Scientist: What surface does this minibinder cover? Its target is a GntR family DNA-binding transcriptional regulator from Acidaminobacter.

The target sequence is: MAVEVKKKGRTYQNLPAIIAGELREAILDGELESGAQLKQEEISRRFDSSLIPVREALRNLETEGLVTFYPNKGAFVSGMSSERAREIFETRILIEKGALAMSIPRLTKTDYKAAGRLIEQLDRAKTGKELSQLNMALHTILYRRCGNTFLLELIENLHHQVERYMRRYLIEHLNNDLSQEFHRRILSAAEEKKIDEACFDLEQHMRMAMVSLIEALKREEN

The 91-residue starting binder is: SRRSSRRKLKRMIRRAARRVVDRIEKARRDSGDRSSGSASTTRLWEQLIVLLEYLVHIDGDDEELAELLRLFRDDPRDRDRFLAYIRRLIE

The predicted pose of the binder on its target:
Amino acid sequence: MAVEVKKKGRTYQNLPAIIAGELREAILDGELESGAQLKQEEISRRFDSSLIPVREALRNLETEGLVTFYPNKGAFVSGMSSERAREIFETRILIEKGALAMSIPRLTKTDYKAAGRLIEQLDRAKTGKELSQLNMALHTILYRRCGNTFLLELIENLHHQVERYMRRYLIEHLNNDLSQEFHRRILSAAEEKKIDEACFDLEQHMRMAMVSLIEALKREEN
Amino acid sequence: SRRSSRRKLKRMIRRAARRVVDRIEKARRDSGDRSSGSASTTRLWEQLIVLLEYLVHIDGDDEELAELLRLFRDDPRDRDRFLAYIRRLIE
Repeated sequence: MAVEVKKKGRTYQNLPAIIAGELREAILDGELESGAQLKQEEISRRFDSSLIPVREALRNLETEGLVTFYPNKGAFVSGMSSERAREIFETRILIEKGALAMSIPRLTKTDYKAAGRLIEQLDRAKTGKELSQLNMALHTILYRRCGNTFLLELIENLHHQVERYMRRYLIEHLNNDLSQEFHRRILSAAEEKKIDEACFDLEQHMRMAMVSLIEALKREEN
Repeated sequence: SRRSSRRKLKRMIRRAARRVVDRIEKARRDSGDRSSGSASTTRLWEQLIVLLEYLVHIDGDDEELAELLRLFRDDPRDRDRFLAYIRRLIE
């Protein structure tokens, strides 16, 4: 039937997401550096697209904090100050503790097994990209039973805003053994339904990452 | 209690910091004092700095550690000279 014929080719419905995804990875990998101009006509040609989905993609990246629009100058890859990083992490701490608290009563044995496997993969991770992606996956499993998809979307948005910096700085500044100790403590407390203990350990884990990022950003500012 | 949790947290961070100091000292012995210029030793020092900054963050009363970190950030050239002081402060 006609609607079903477009099922695998839902490219036109997904074109802004495809463009945003490609640009996001280029920004996260450092191929597009802070301050680089994102020329809509050039992007349009690269993706064989009109300007509409390109603008939509750039607006999506703007809400993620990866792109800044300047009047009459266009779109640019955003930078991040140490103060903005602190604000993002403090917001993350508030909402992720809430998500964890709501999720813990509903987490299943399968969820805990999946989280455990991610912790084992994190033990073996070699790159900032691996560390960042696996850490995000672990947090997602822990929060996914919270019962509030809007909250999960907000959390994902904030993760994207700092992911570029976490990829670059995690391998060099964060002690992975200690981070994994926090992960195991959070998982153990969650399994025992010790919600306050799990949330306390989550907060301290995130504050350690925040301190690491802020110190790295301050050194670049000087 | 929150005090008990904070003391447990501080012990955990101090233990991690001591392990990093041990690794730096081992690297120094193995390399004959060329350690501060290598990529892996540089990473160990950056990890130590973050752990110490975090200790100062959670224990604002540790003025000696806070002062050492200010000096260390201002002039990192004498990292090896400060290592024994750092170990003492995190014991």

Colleague: It covers a mostly helical surface where hydrophobic L178, F182, F200 and M208 lie among polar and charged residues, beside a loop carrying L174 and N175. Binder helices 1 and 3 rest against it. All the structures and binding effects we discuss come from computation, not measurement.

Scientist: What does R19P+V50I do to the binder?

Colleague: It ranks lower than the start. R19 in helix 1 has no lasting target contact, while V50 in helix 3 rests on the target's S212. The variant cannot be placed reliably. Proline may disrupt the helix, or isoleucine may crowd S212, but their effects cannot be separated.

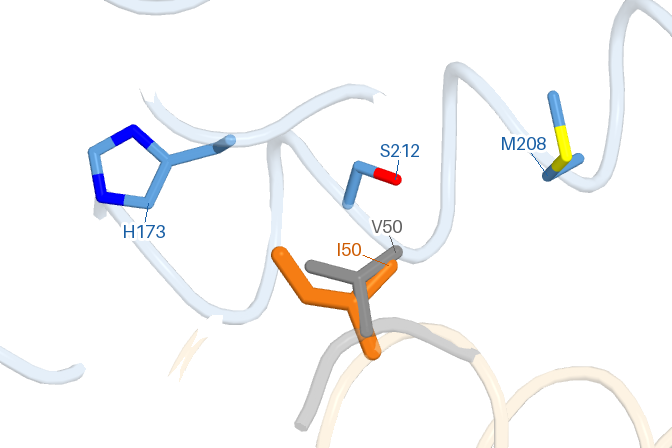
V50I near target H173, M208 and S212, with the old side chain gray, the new one orange and target residues blue. Here and below, any dashes link polar atoms that lie close in one sampled model; only those that persist from model to model count as bonds in the text.

Scientist: What about L9K+I58K?

Colleague: Predicted affinity is far lower. The binder's L9, in helix 1, sits against target F182 and Q204, whereas I58 in helix 3 only grazes Q204. No dependable pose emerges. I suspect the cost of burying a charge where leucine meets an aromatic ring, though either lysine could contribute.

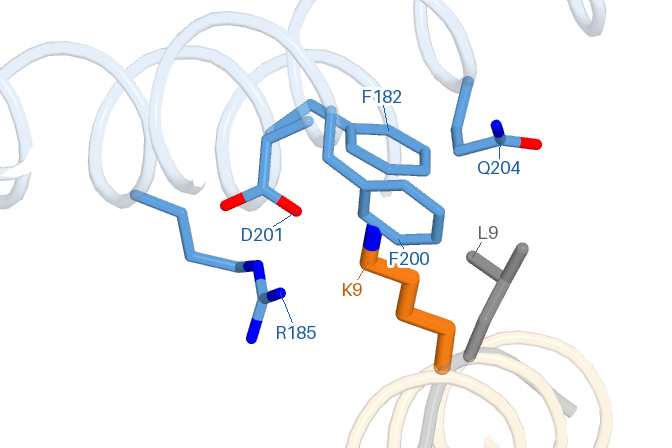
L9K laid onto the earlier design's pose, near target F182, F200 and Q204.

Scientist: And M12W alone, in helix 1?

Colleague: That is expected to be a weaker binder. Methionine fits among the target's L178, E181, F182 and R185. With tryptophan the binding arrangement is uncertain, but a rigid double ring may be too bulky for a space that suits a flexible chain.

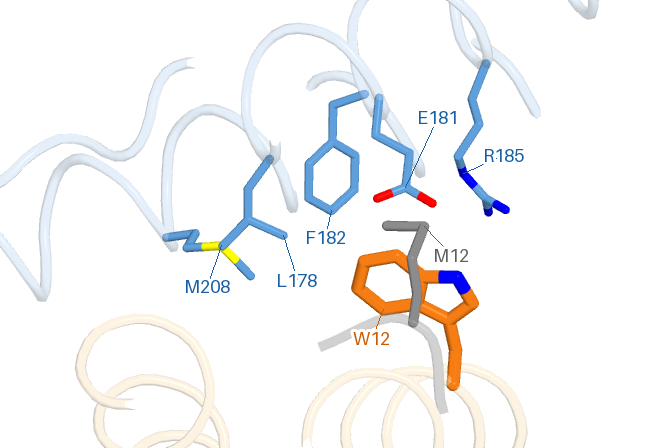
M12W among target L178, E181, F182 and R185.

Scientist: How does M12E+Q47W fare?

Colleague: It comes out far behind in the prediction. Besides putting a charge at position 12, it removes helix 3's Q47, which lies against target H173 and hydrogen-bonds to N175. There is no trustworthy pose to inspect. Glutamate might be repelled by target E181, and tryptophan might fit poorly beside the loop.

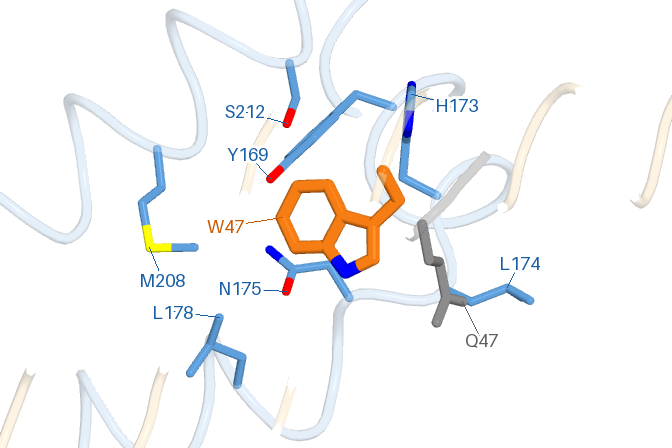
Q47W beside target H173, L174 and N175.

Scientist: Does I49F, in helix 3, change anything?

Colleague: It ranks about the same, so the start remains the current lead. Isoleucine has no consistent target contact, and phenylalanine only brushes target R219. That arginine loses its salt bridge with binder E46 and now has the positive binder R73 nearby, with no evident net effect.

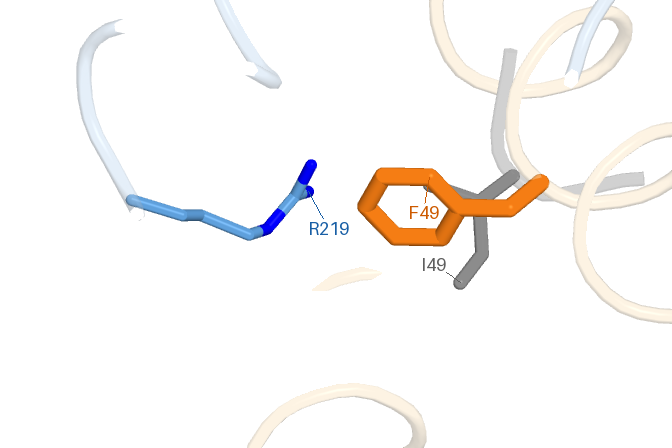
I49F near target R219.

Scientist: What happens with E46H+V50A, in the same helix?

Colleague: It is predicted to bind more tightly and becomes the current lead. E46 touches target H173 and forms a salt bridge with R219; histidine keeps only the H173 contact. Alanine still meets target S212, and binder Q47 gains contact with target L174. A smaller residue at 50 may let the helix settle against the loop, but neither replacement can take the credit alone.

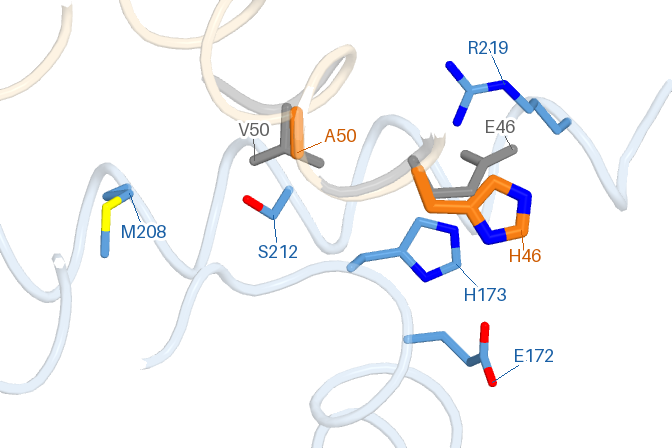
E46H+V50A with target H173, S212 and R219.

Scientist: On that lead, what does L9N+Q47E do?

Colleague: It ranks far lower. The binder gives up the leucine against target F182 and Q204, and the glutamine along H173, L174 and N175. Its placement becomes unreliable. Asparagine probably covers F182 poorly, while glutamate keeps glutamine's shape but adds charge and loses a hydrogen-bond donor.

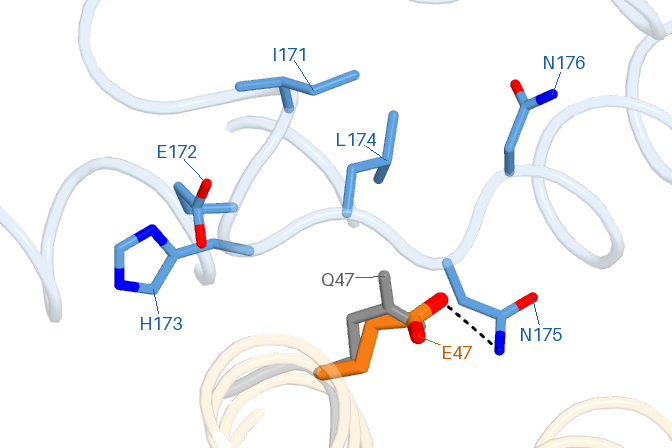
Q47E near target E172, H173, L174 and N175.

Scientist: And A50S+Y54W, both in helix 3?

Colleague: Predicted affinity is essentially unchanged, and neither replacement is kept. Serine still meets target S212 and adds a hydrogen bond to the H173 backbone. Binder Y54 hydrogen-bonds to target Q204 and lies against R207, M208 and V211. Tryptophan loses the hydrogen bonding but extends the packing to L178, F182 and Q204. Gains and losses may cancel.

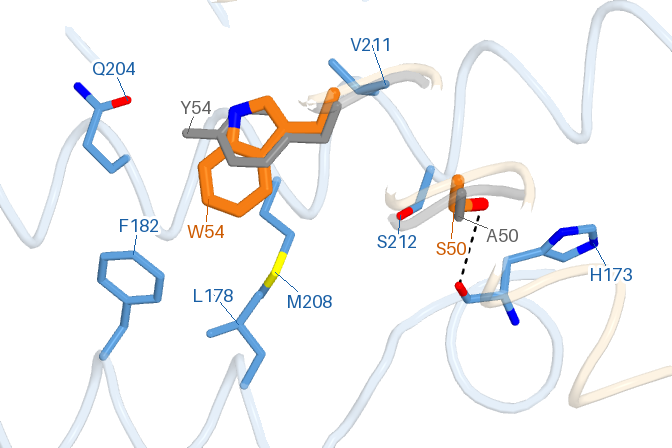
A50S+Y54W with target H173, F182, Q204, M208 and S212.

Scientist: What about R73Q, over in helix 4?

Colleague: It comes out level with the current lead, so R73 stays. Arginine sits near the target's R219, which is also positive, and glutamine merely skims that residue. Removing the like charge seems to matter little, perhaps because water screens it.

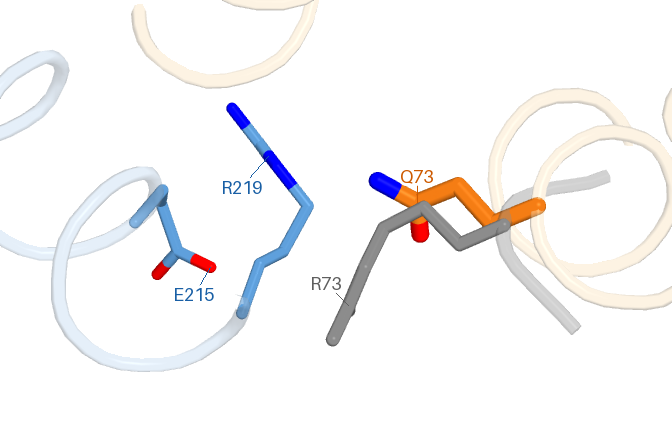
R73Q near target E215 and R219.

Scientist: And I13D+R73F?

Colleague: That variant is expected to be a far weaker binder. I13 in helix 1 hardly reaches target L178, and R73 just neighbors target R219, so the contacts don't explain so large a drop. No reliable pose is available. Aspartate might destabilize helix 1 or its packing within the binder, though phenylalanine could also contribute.

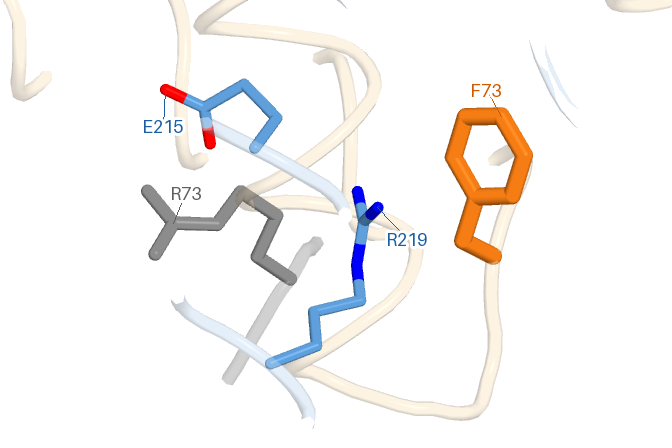
R73F laid onto the earlier design's pose, near target E215 and R219.

Scientist: How does H46F+E53K compare, back in helix 3?

Colleague: It roughly ties and is not carried forward. Phenylalanine keeps the contact with target H173 and adds R219. Where E53 only grazes target V211 and E215, lysine forms a salt bridge with E215, and binder R23 gains another with target D177. However, binder Q47 loses its packing and hydrogen bond with target N175, which may offset those gains.

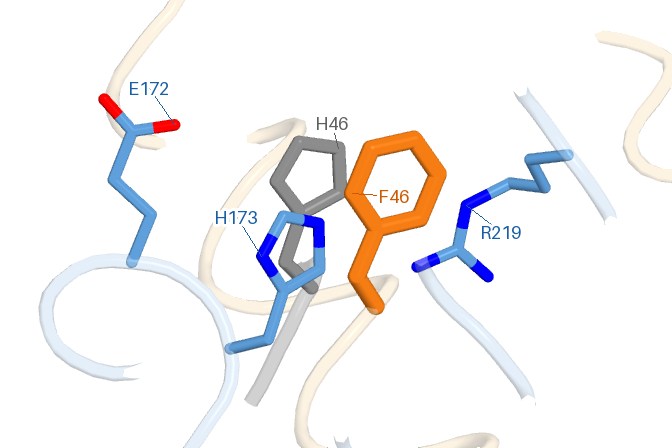
H46F beside target E172, H173 and R219.

Scientist: What does S5R do, near the start of helix 1?

Colleague: It comes out ahead in the prediction and becomes the current lead. Both serine and arginine lie against target F200, and the longer chain may cover that ring better. Its charge may also suit the nearby acidic D196 and E197. Binder K8 now touches target R185 as well, despite their like charges.

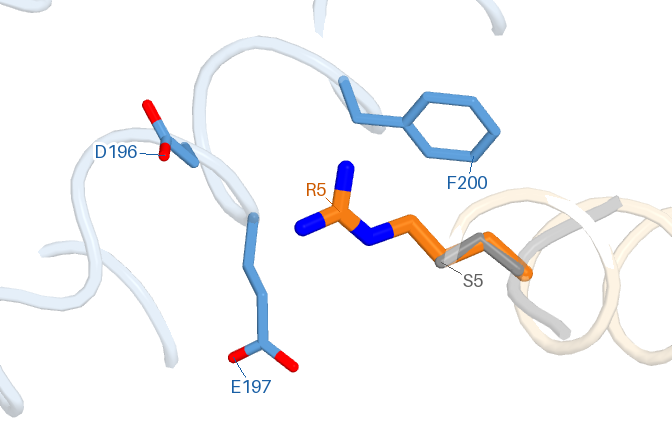
S5R with target D196, E197 and F200.

Scientist: And H57E, in helix 3?

Colleague: The ranking hardly moves, so H57 stays. Histidine rests on target V211, while glutamate makes only glancing contact with target V211 and R86. That suggests this bit of packing contributes little.

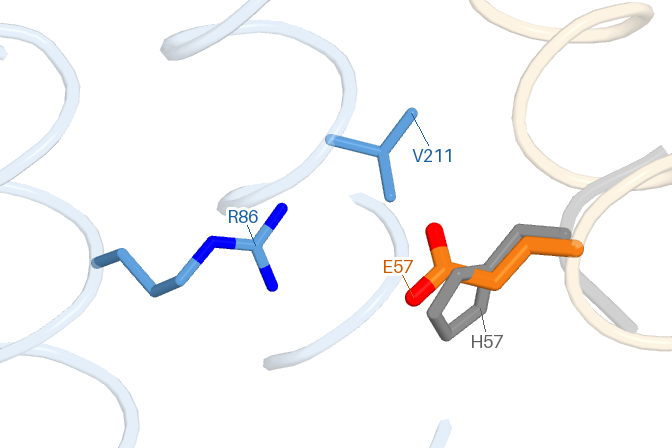
H57E near target R86 and V211.

Scientist: What about R5S+Y54R?

Colleague: It is predicted to bind more weakly. Serine still touches target F200 but undoes the previous gain. Arginine at 54 keeps a hydrogen bond to target Q204, yet loses V211 and brings positive charge beside R207. Binder H57 also loses V211, while H46 and L51 pick up target R219 and M208, respectively. Repulsion may hurt, but the reversal at 5 could explain the drop by itself.

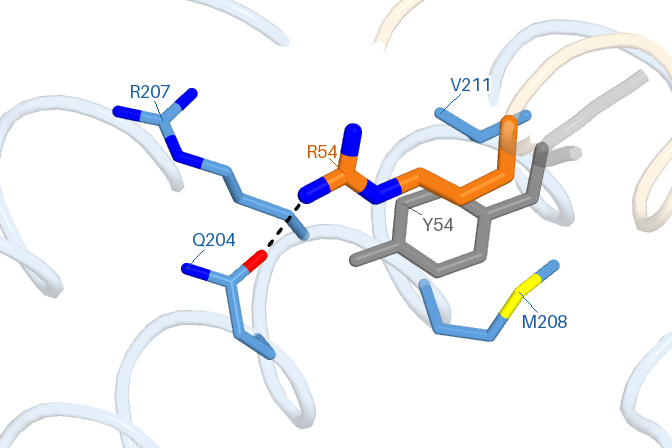
Y54R among target Q204, R207, M208 and V211.

Scientist: How does K8R+Y54F turn out?

Colleague: Predicted affinity is higher, making this the current lead. In helix 1, R8 stays against target R185, as lysine does, and adds salt bridges to E197 and D201. F54 gives up tyrosine's hydrogen bonds to target Q204 but nestles against F182 and Q204, as well as R207, M208 and V211. Arginine's broad charged tip and a more hydrophobic ring are both plausible benefits, though neither is isolated.

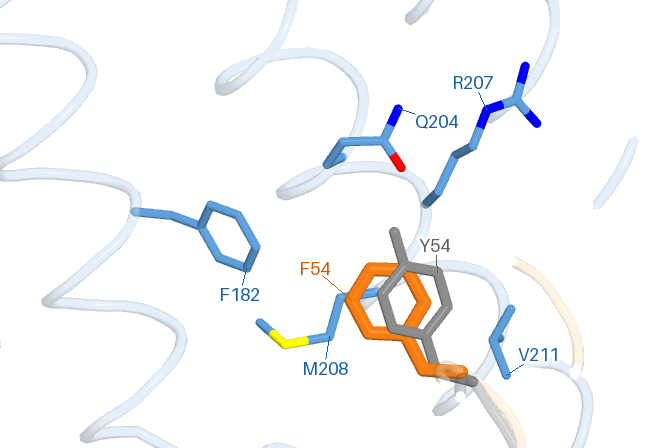
Y54F among target F182, Q204, R207, M208 and V211.

Scientist: And L9A+M12A?

Colleague: It ranks far lower and is dropped. A9 keeps target F182 but loses Q204. A12 scarcely reaches L178 and E181, and no longer meets F182 or R185. Binder R8 also loses its packing against target R185 and its bridge to D201, and binder E53 comes off target E215. Together, the two larger side chains appear to anchor helix 1.

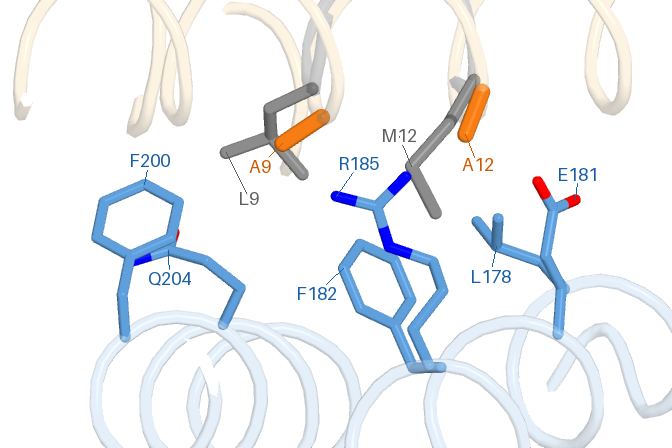
L9A+M12A with target L178, E181, F182, R185 and Q204.

Scientist: Which design is best overall?

Colleague: The one carrying S5R+K8R+E46H+V50A+Y54F. It ranks far higher than the start, and its interface is predicted with confidence.

Its sequence is: SRRSRRRRLKRMIRRAARRVVDRIEKARRDSGDRSSGSASTTRLWHQLIALLEFLVHIDGDDEELAELLRLFRDDPRDRDRFLAYIRRLIE

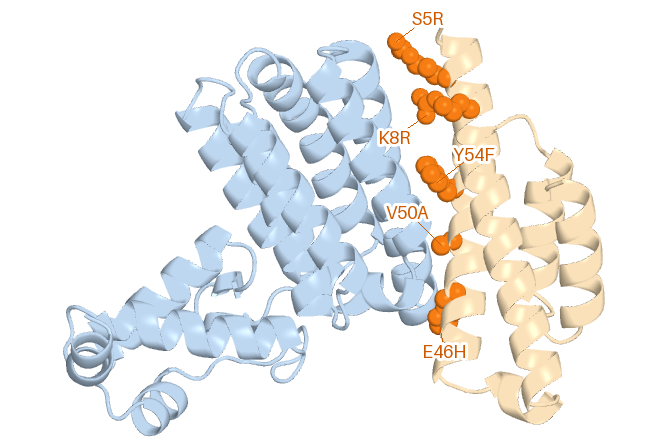
The whole final complex, with the target pale blue, the binder pale orange and side chains that differ from the start as orange spheres.

Scientist: So what does this target want from a binder?

Colleague: The predictions favor a hydrophobic center, with leucine at binder position 9, methionine at 12 and phenylalanine at 54 gathered around target F182. Beside it they favor arginines at 5 and 8. In the final model both pair with target E197, while R5 covers F200 and R8 reaches D201. Along helix 3 they favor histidine at 46 against target H173 together with a small residue at 50 against S212, keeping glutamine at 47 to hydrogen-bond with target N175.

They argue against tryptophan at 12 and against shrinking 9 and 12 together. Polar or charged residues at 9, 12 and 13, proline in helix 1, arginine at 54 and replacements of Q47 also look risky, though that evidence comes from paired changes. The single replacements at 49, 57 and 73 make little predicted difference.